# A nanobody against a DUF3509 protein from Pseudomonas tohonis

The target is a DUF3509 domain-containing protein from Pseudomonas tohonis, possibly one domain of it, and the binder is a 114-residue nanobody. All structures and effects on binding described here are computed, and none has been tested by experiment.

Target sequence: MHGQPSALDIQMTLQGRLPGCEVSVAFEGDDRFALHILNGATGEAFSVPGLPLAEYGSRRRLAKLGKQIFEDMVLLKAGVPIGRIHRQGTAIASTSDPRVPPGSAPARQG

Starting nanobody: QVQLVESGGGLVQAGGSLRLSCAASGSLTNVYYMGWYRQAPGKQRELVAAIDNSGRTSYADSVKGRFTLSRDNAKNTVYLQMNSLKPEDTAVYYCNVDDGGDYWGQGTQVTVSS

This is the structural model for those sequences.
């Protein structure tokens, strides 16, 4: 049966409803948790903070949350604002166009 | 209603291997994941390994590299290959299926003697 869900329990239940995503769980005290979600295909990252464990202590409720998050992600990609889920930016964090301060000398080629 | 039939448990010496299987039957239409939990005496039940509908597996840190989960989608059956068994792997192992419902097997005992 189930008791208080573990991080892995939450992760697996949600990943089943979030194709191609990696889910990380962070507990916030004894009564809440937060999710970090990475879409492996796009590099997009999302967070869902402040989820009450009491509301999501069963497999059925976690599954419903997973479906809700999937829908939220679709709406965000379509430009619809969603307050529950926060886009964290892409995981491809390469600074290829730095407006470097003028004092930063590149190579002295001559 | 979904029924889960577990098999493959037993007594084995440390360093040995066992293969558990869990066959799901009944009105399954869309399985999100199947997996194995275990519960040792006096401990909380813990998720050991699960495989999702895309074939992606996840494992508890304590079993990574020793246990391998696979699924036969045509038969709605998962297999847990347990190698390099240790006495701390001794537990009742439970099959779990998520198809929108939450289904559990009766459990199968695995005992690893030193």
């Amino acid at each position: 049966m189930h008791g208080q869900p573990s991080a892995l329990d939450i992760q697996m239940t949600l990943q089943g409803r979030l194709p191609g995503c990696e889910v990380s769980v962070a507990f916030e005290g004894d009564d809440r948790f937060a999710l970090h979600i990475l879409n492996g295909a796009t590099g997009e990252a999302f967070s869902v903070p402040g989820l009450p464990l009491a509301e999501y202590g069963s497999r059925r409720r976690l599954a419903k949350l997973g479906k809700q998050i999937f829908e939220d992600m679709v709406l965000l990609k379509a430009g619809v604002p969603i307050g529950r889920i926060h886009r964290q930016g892409t995981a491809i964090a390469s600074t290829s166009d730095p407006r470097v301060p003028p004092g930063s000398a590149p190579a002295r080629q001559g | 209603q979904v029924q889960l039939v577990e098999s493959g448990g037993g007594l084995v010496q440390a360093g040995g291997s066992l293969r558990l299987s869990c066959a799901a039957s009944g009105s399954l239409t869309n399985v999100y994941y199947m997996g194995w939990y275990r519960q040792a005496p006096g401990k909380q039940r813990e998720l050991v390994a699960a495989i999702d509908n895309s074939g992606r597996t996840s494992y508890a840190d304590s079993v990574k590299g020793r246990f391998t989960l696979s699924r036969d989608n045509a038969k709605n059956t998962v297999y847990l290959q347990m190698n390099s068994l240790k006495p701390e792997d001794t537990a009742v192992y439970y099959c779990n299926v998520d198809d929108g419902g939450d289904y559990w097997g009766q459990g199968t005992q695995v005992t690893v003697s030193s």

Residues are numbered sequentially along each chain, without an antibody numbering scheme. The starting design lies along a target helix that carries Leu8, Asp9, Met12, Gly16 and Arg17. The binder's Tyr33 (CDR1), Leu47 (framework), Ala50 and Ser58 (both CDR2) gather around the target's Met12, with Leu47 also covering Leu8 and Asp9. The binder's Tyr32 rests on Gly16 and Arg17, and its Arg56 hydrogen-bonds to the backbone of Cys21 in a nearby strand.

The target's Arg59, on another helix, forms hydrogen bonds with the binder's Tyr33, Tyr37 and Asn96, and Tyr37 also bonds to Asp9. From CDR3, Asp98 makes a salt bridge with the target's Arg17, and Asp102 makes one with Arg59.

Each mutant is made from, and compared with, the best design so far, called the parent. All replacements are in the binder.

Mutant 1. Taken on its own, tyrosine 32 to arginine appears to disfavor binding strongly in the prediction. The parent's CDR1 ring lies against the target's Gly16 and Arg17, whereas the mutant cannot be placed reliably on the target. Glycine leaves a flat patch on a helix that suits an aromatic ring. Arginine probably covers it poorly, and it brings a positive charge close to Arg17.

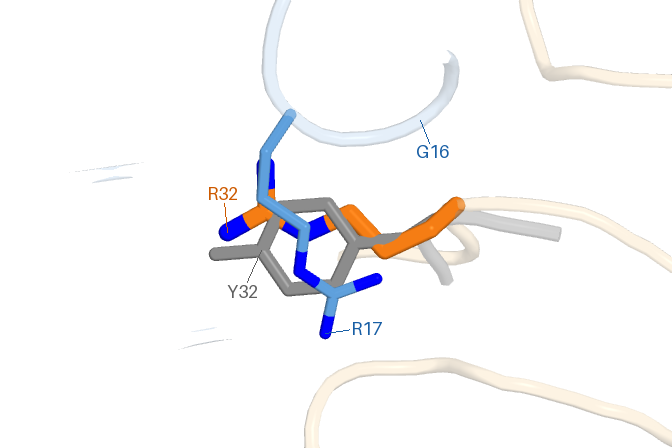
Tyrosine 32 to arginine beside the target's Gly16 and Arg17, with the old side chain gray, the new one orange and target residues blue. Dashes in these pictures mark polar contacts in a single prediction; the text follows the consensus of the predictions, so the two can differ.

Mutant 2. What tyrosine 32 to glycine with aspartate 98 to asparagine is predicted to do to binding, relative to the parent, is reduce it greatly. The first replacement removes the ring from the target's Gly16 and Arg17, and the second removes the CDR3 charge that pairs with Arg17. No dependable binding arrangement emerges. Either loss could be responsible, and this mutant cannot separate them.

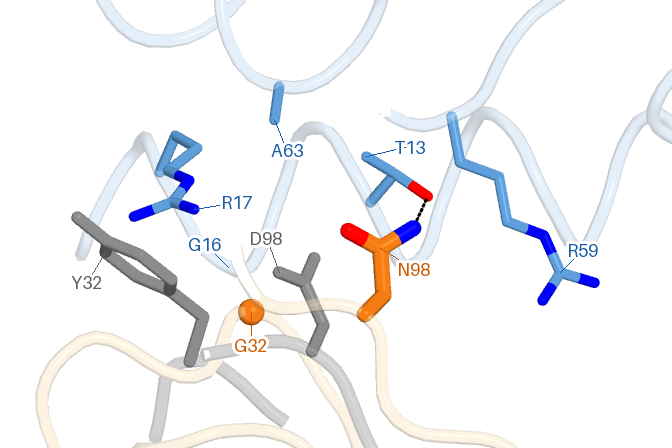
Tyrosine 32 to glycine and aspartate 98 to asparagine, with the target's Thr13, Gly16, Arg17, Arg59 and Ala63.

Mutant 3. Should arginine 56 to serine be adopted, the target is expected to be held more weakly. The parent's arginine reaches from CDR2 to the backbone of the target's Cys21, and with serine the modeled complex becomes uncertain. Serine can also donate a hydrogen bond, but is probably too short to span this gap.

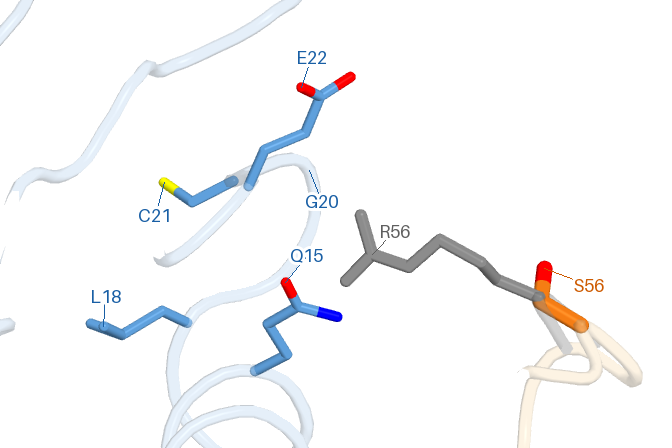
Arginine 56 to serine, with the target's Gln15, Leu18, Gly20, Cys21 and Glu22.

Mutant 4. If the binder is edited by changing tyrosine 33 to valine, it is predicted to bind more strongly. Valine keeps this CDR1 position in contact with the target's Met12 but gives up the hydrogen bond to Arg59. Meanwhile the binder's Asp98 settles against Arg59 and gains a salt bridge with it. Removing the ring plausibly lets a charged partner reach that arginine in place of a neutral one. This mutant becomes the parent.

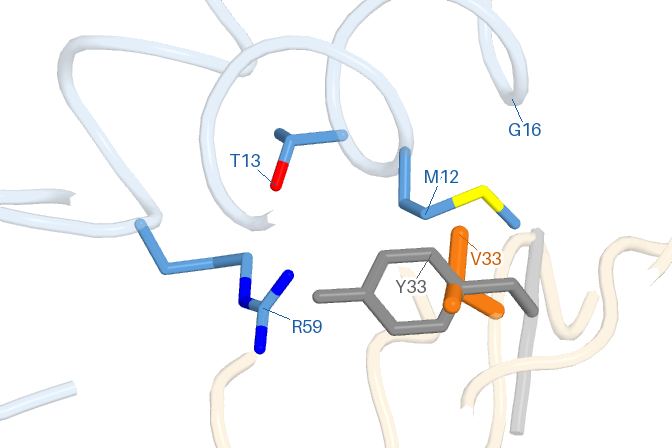
Tyrosine 33 to valine, with the target's Met12, Thr13, Gly16 and Arg59.

Mutant 5. For tyrosine 32 to aspartate, the computed verdict is severely detrimental. The ring on the target's Gly16 and Arg17 is gone, and the mutant finds no well-defined position. An acid might seem a natural partner for Arg17, but both charges have now done badly here, which suggests that the ring's broad surface matters more than charge.

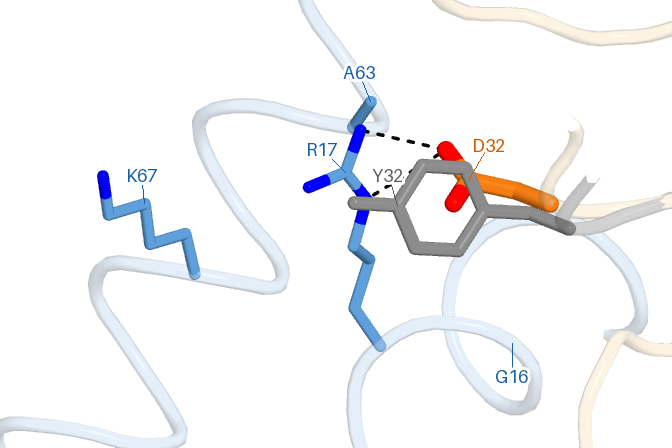
Tyrosine 32 to aspartate, with the target's Gly16, Arg17, Ala63 and Lys67.

Mutant 6. Taken on its own, alanine 50 to leucine appears highly unfavorable to modeled binding. Alanine's methyl group in CDR2 touches the target's Met12, and with leucine the complex is no longer predicted with confidence. Leucine suits methionine chemically, so the likely problem is space, as Met12 is already closely surrounded by binder side chains.

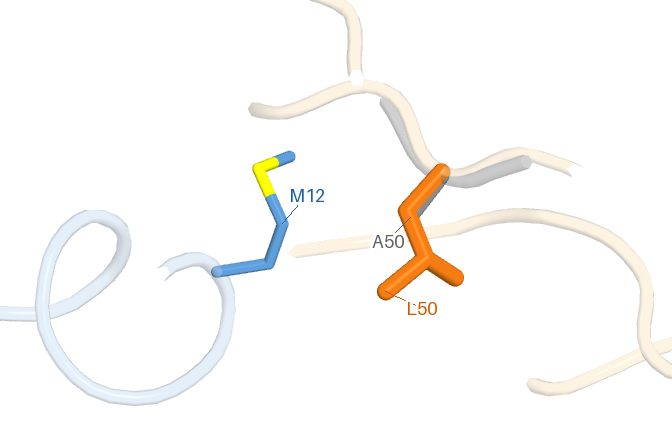
Alanine 50 to leucine beside the target's Met12.

Mutant 7. The predicted effect of aspartate 52 to asparagine, relative to the parent, is to reduce binding sharply. This CDR2 aspartate only grazes the target's Met12 and Gln15, yet the mutant has no reliable placement. Such light contacts do not explain the loss. The carboxylate may help shape the loop or accept a hydrogen bond that the amide handles less well.

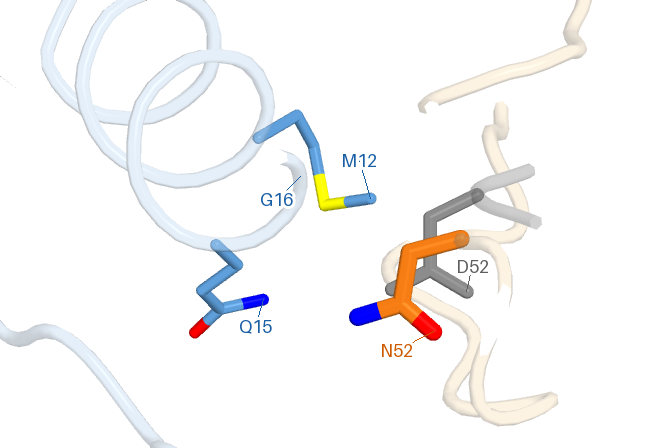
Aspartate 52 to asparagine, with the target's Met12, Gln15 and Gly16.

Mutant 8. Should tyrosine 32 to serine be adopted, the target is expected to be held far more weakly. Serine offers a hydroxyl but no ring to cover the target's Gly16 and Arg17, and again the binding arrangement is unresolved. Since serine is neutral, unwanted charge cannot be the whole explanation for the losses at this position.

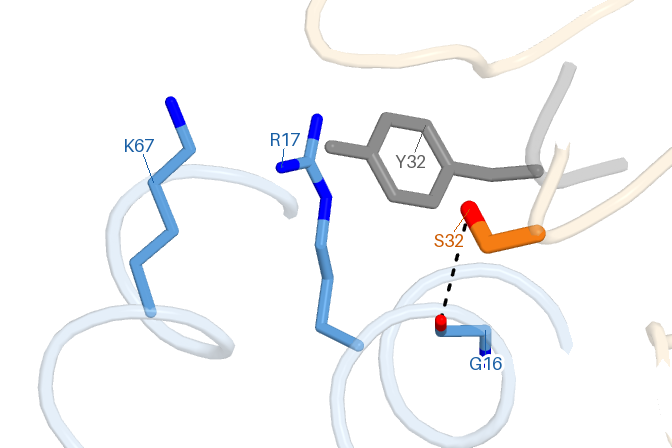
Tyrosine 32 to serine, with the target's Gly16, Arg17 and Lys67.

Mutant 9. With serine 58 changed to methionine, the binder is predicted to bind about as strongly as before. In the parent, this CDR2 serine hydrogen-bonds to the target's Gln11 and touches Met12. Methionine loses the bond but lies against Leu8, Gln11 and Met12. The exchange seems to be an even one, and the parent is kept.

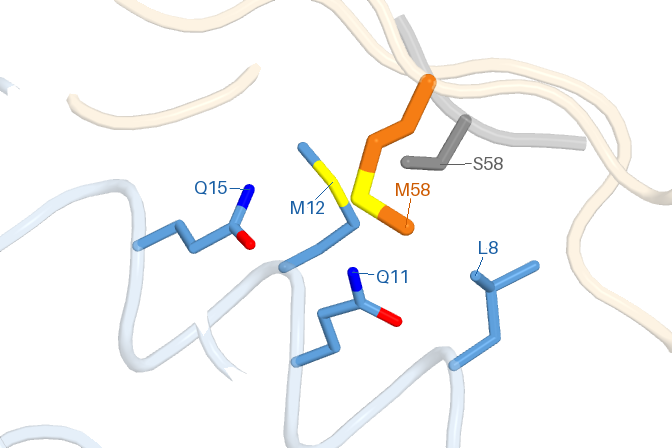
Serine 58 to methionine, with the target's Leu8, Gln11, Met12 and Gln15.

Mutant 10. For tyrosine 32 to phenylalanine with arginine 56 to proline, the computed verdict is strongly detrimental. The parent's Tyr32 covers the target's Gly16 and Arg17, while its Arg56 leans on Gln15 and bonds to the Cys21 backbone. The mutant cannot be positioned with confidence. Phenylalanine drops only a hydroxyl, whereas proline removes the long hydrogen-bond donor and constrains CDR2, but this pair alone cannot assign the cause.

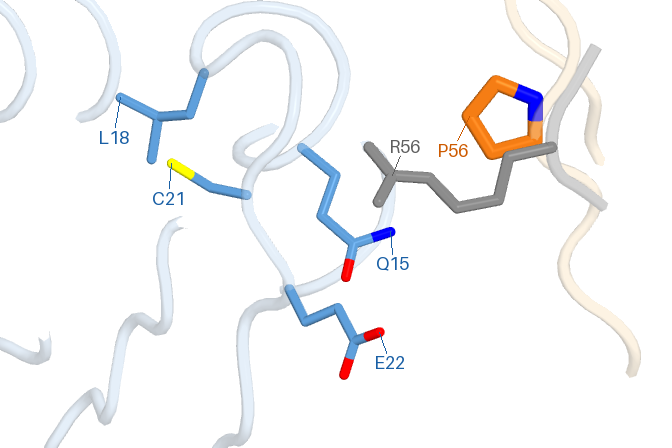
Arginine 56 to proline, with the mutant laid onto the parent's pose and the target's Gln15, Leu18, Cys21 and Glu22 drawn.

Mutant 11. Taken on its own, tyrosine 32 to phenylalanine appears neutral for predicted binding. Phenylalanine rests on the target's Gly16 and Arg17 just as tyrosine does, so the ring seems to be what counts. This also points to proline 56 as the likely cause of the loss in mutant 10. The parent retains its tyrosine.

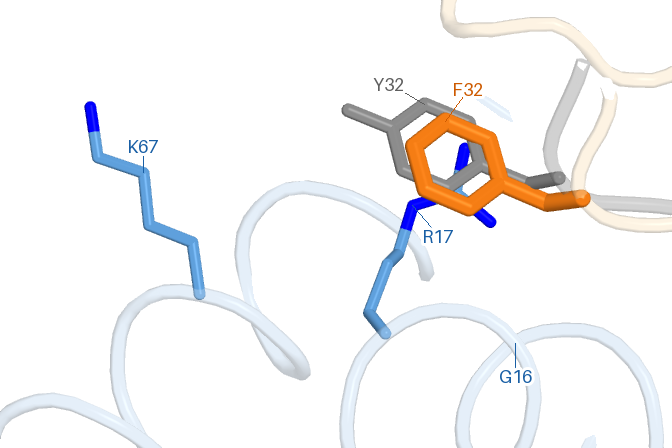
Tyrosine 32 to phenylalanine, with the target's Gly16, Arg17 and Lys67.

Mutant 12. What threonine 57 to isoleucine with glycine 100 to aspartate does to computed binding is essentially nothing. Position 57 in CDR2 has no lasting target contact with either side chain. In CDR3, Gly100 only brushes the target's Arg17, while Asp100 forms a salt bridge with Lys67. The binder's Tyr37 also gains close contact with the target's Asp9. A salt bridge at the rim may be worth little in competition with water, and neither replacement is carried forward.

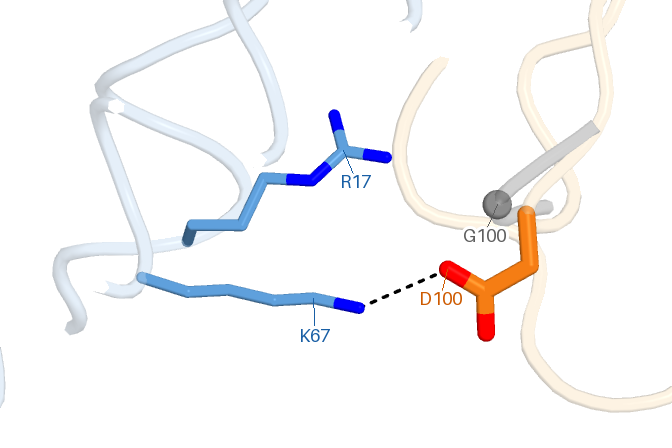
Glycine 100 to aspartate, with the target's Arg17 and Lys67.

Mutant 13. Should aspartate 99 to asparagine be adopted, the target is predicted to be held much more tightly. Neither side chain at this CDR3 position makes a steady target contact, and the changes appear in CDR2. The binder's Asp52 now lies against the target's Met12 and hydrogen-bonds to Gln15, while Ser58 loses its contact with Met12. Removing a charge near Asp98 and Asp102 may ease repulsion within CDR3 and let the binder seat differently, though the contacts do not establish this. This mutant becomes the parent.

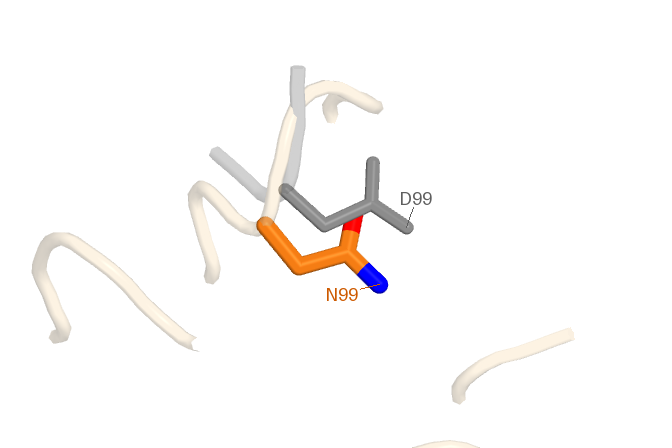
Aspartate 99 to asparagine, with no target residue close enough to be drawn.

Mutant 14. If arginine 56 is changed to valine, the binder is expected to bind far less strongly. Valine cannot make the parent's side-chain hydrogen bond to the backbone of the target's Cys21, and the modeled complex is unreliable. As with serine and proline, the likely shortcoming is the lack of a long side chain ending in a donor.

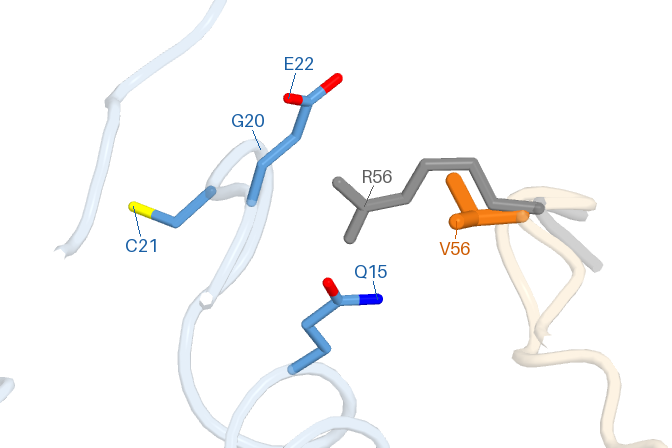
Arginine 56 to valine, with the mutant laid onto the parent's pose and the target's Gln15, Gly20, Cys21 and Glu22 drawn.

Mutant 15. For aspartate 98 to asparagine with aspartate 102 to threonine, the computed verdict is heavily detrimental. In the parent, Asp98 pairs with the target's Arg17 and Arg59, and Asp102 also pairs with Arg59. With both acids neutralized, no convincing complex forms in the model. Unlike the former Asp99, these acids engage target charges directly, which probably explains the contrast, although their individual shares are unknown.

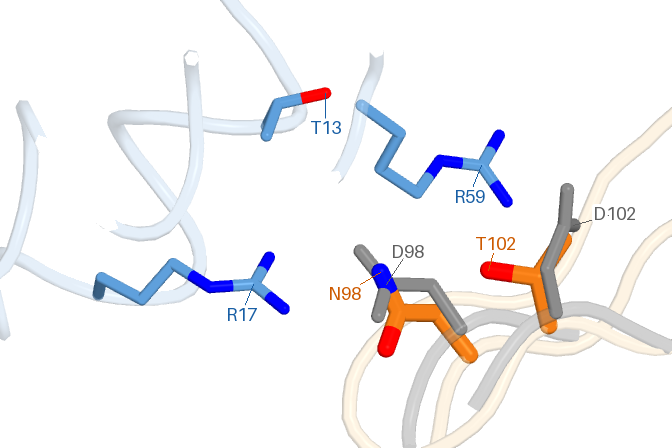
Aspartate 98 to asparagine and aspartate 102 to threonine, with the mutant laid onto the parent's pose and the target's Thr13, Arg17 and Arg59 drawn.

Mutant 16. Taken together, tyrosine 32 to phenylalanine and tyrosine 59 to arginine appear to leave predicted binding about the same. Phenylalanine again preserves the contact with the target's Gly16 and Arg17. The binder's position 59, in CDR2, only skims the target's Leu8 with either side chain, so it probably contributes little. The parent is unchanged.

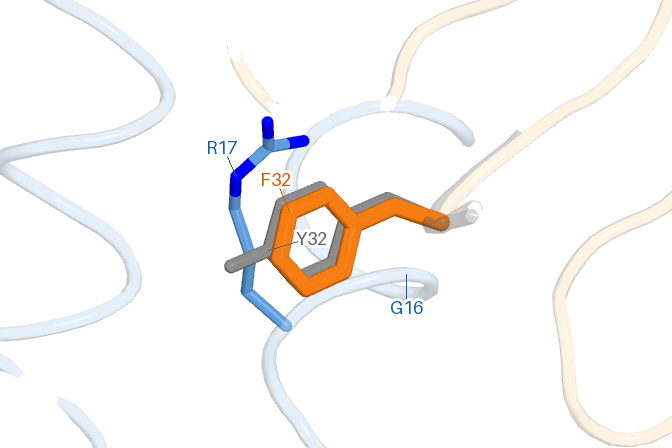
Tyrosine 32 to phenylalanine, with the parent laid onto the mutant's pose and the target's Gly16 and Arg17 drawn.

Mutant 17. The predicted effect of valine 33 to isoleucine, relative to the parent, is to reduce binding greatly. Isoleucine still touches the target's Met12. However, the binder's Asp52 loses its Met12 contact and its bond to Gln15, and Asn53 loses a hydrogen bond to the Gly16 backbone. The extra carbon may hold CDR2 away from the helix. The larger tyrosine was accommodated in the starting design, so shape and surroundings probably matter as well as size.

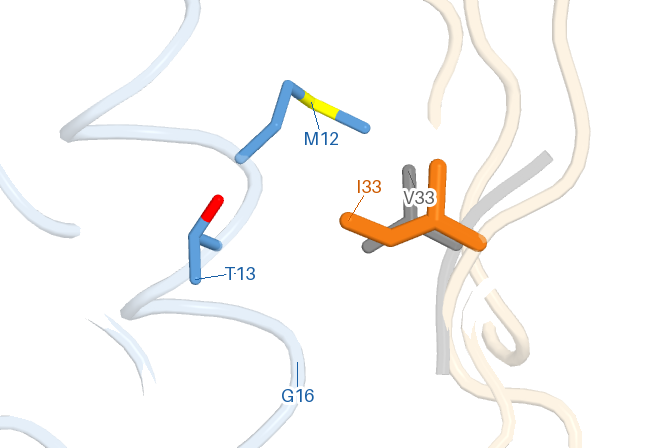
Valine 33 to isoleucine, with the target's Met12, Thr13 and Gly16.

Mutant 18. Should alanine 50 to isoleucine be adopted, the target is expected to be held much more weakly. Alanine fits against the target's Met12, while the isoleucine mutant has no trustworthy placement. This echoes leucine in mutant 6 and supports the inference that the space is too tight for a bulky side chain, wherever it branches.

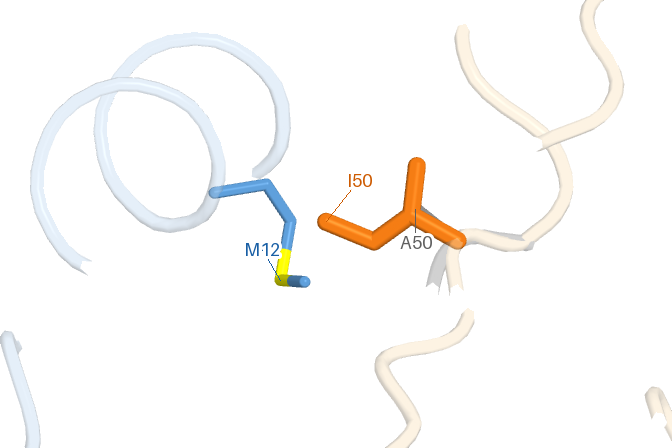
Alanine 50 to isoleucine beside the target's Met12, with the mutant laid onto the parent's pose.

Mutant 19. With isoleucine 51 changed to phenylalanine and serine 58 to glycine, the binder is predicted to bind more strongly. Position 51 has only marginal contact with the target's Met12 before and after. Glycine gives up serine's hydrogen bond to Gln11 and merely grazes Leu8 and Met12. Between these two CDR2 positions, the binder's Asp52 gains close contact with the target's Gln15, and Asn53 with Gly16. The loop seems to settle more snugly on the helix, though neither replacement can be credited alone. Both are carried forward.

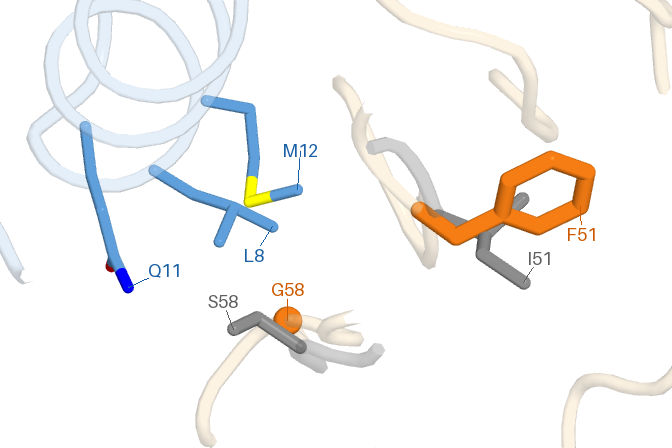
Isoleucine 51 to phenylalanine and serine 58 to glycine, with the target's Leu8, Gln11 and Met12.

Mutant 19 is the best design overall, carrying Val33, Phe51, Gly58 and Asn99. Its interface is modeled with confidence, and its predicted binding is far better than that of the starting design.

Final nanobody: QVQLVESGGGLVQAGGSLRLSCAASGSLTNVYVMGWYRQAPGKQRELVAAFDNSGRTGYADSVKGRFTLSRDNAKNTVYLQMNSLKPEDTAVYYCNVDNGGDYWGQGTQVTVSS

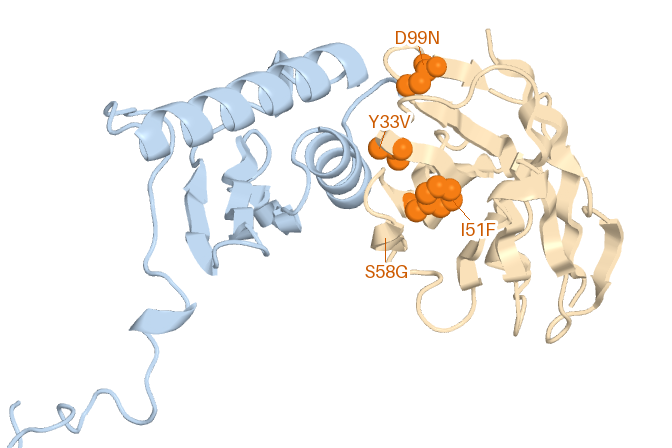
The whole final complex, with the target pale blue, the binder pale orange and the side chains that differ from the start as orange spheres.

The predictions favor a close, uncrowded fit around the target's Met12, made by the binder's Val33, Leu47 and Ala50. They disfavor isoleucine at 33 and either leucine or isoleucine at 50. Over the target's Gly16 and Arg17 they favor an aromatic ring at binder position 32, where tyrosine and phenylalanine serve equally and small or charged side chains do badly.

In CDR2, the models favor aspartate over asparagine at 52, facing the target's Gln15, and a long donor at 56, where arginine reaches the Cys21 backbone. The final design also bonds Asn53 to the Gly16 backbone. The target's Arg17 and Arg59 appear to want acidic partners, supplied by Asp98 and Asp102, which are best not neutralized together. Tyr37 and Asn96 add hydrogen bonds to Arg59, though neither was varied.

Away from these contacts, the predictions favor neutral asparagine over aspartate at binder position 99, and Phe51 with Gly58 as a pair. Extra contacts at the rim, from methionine at 58 or aspartate at 100, bring no evident gain. Every predicted improvement comes with better engagement by other binder residues, so a replacement is best judged by its effect on the whole interface.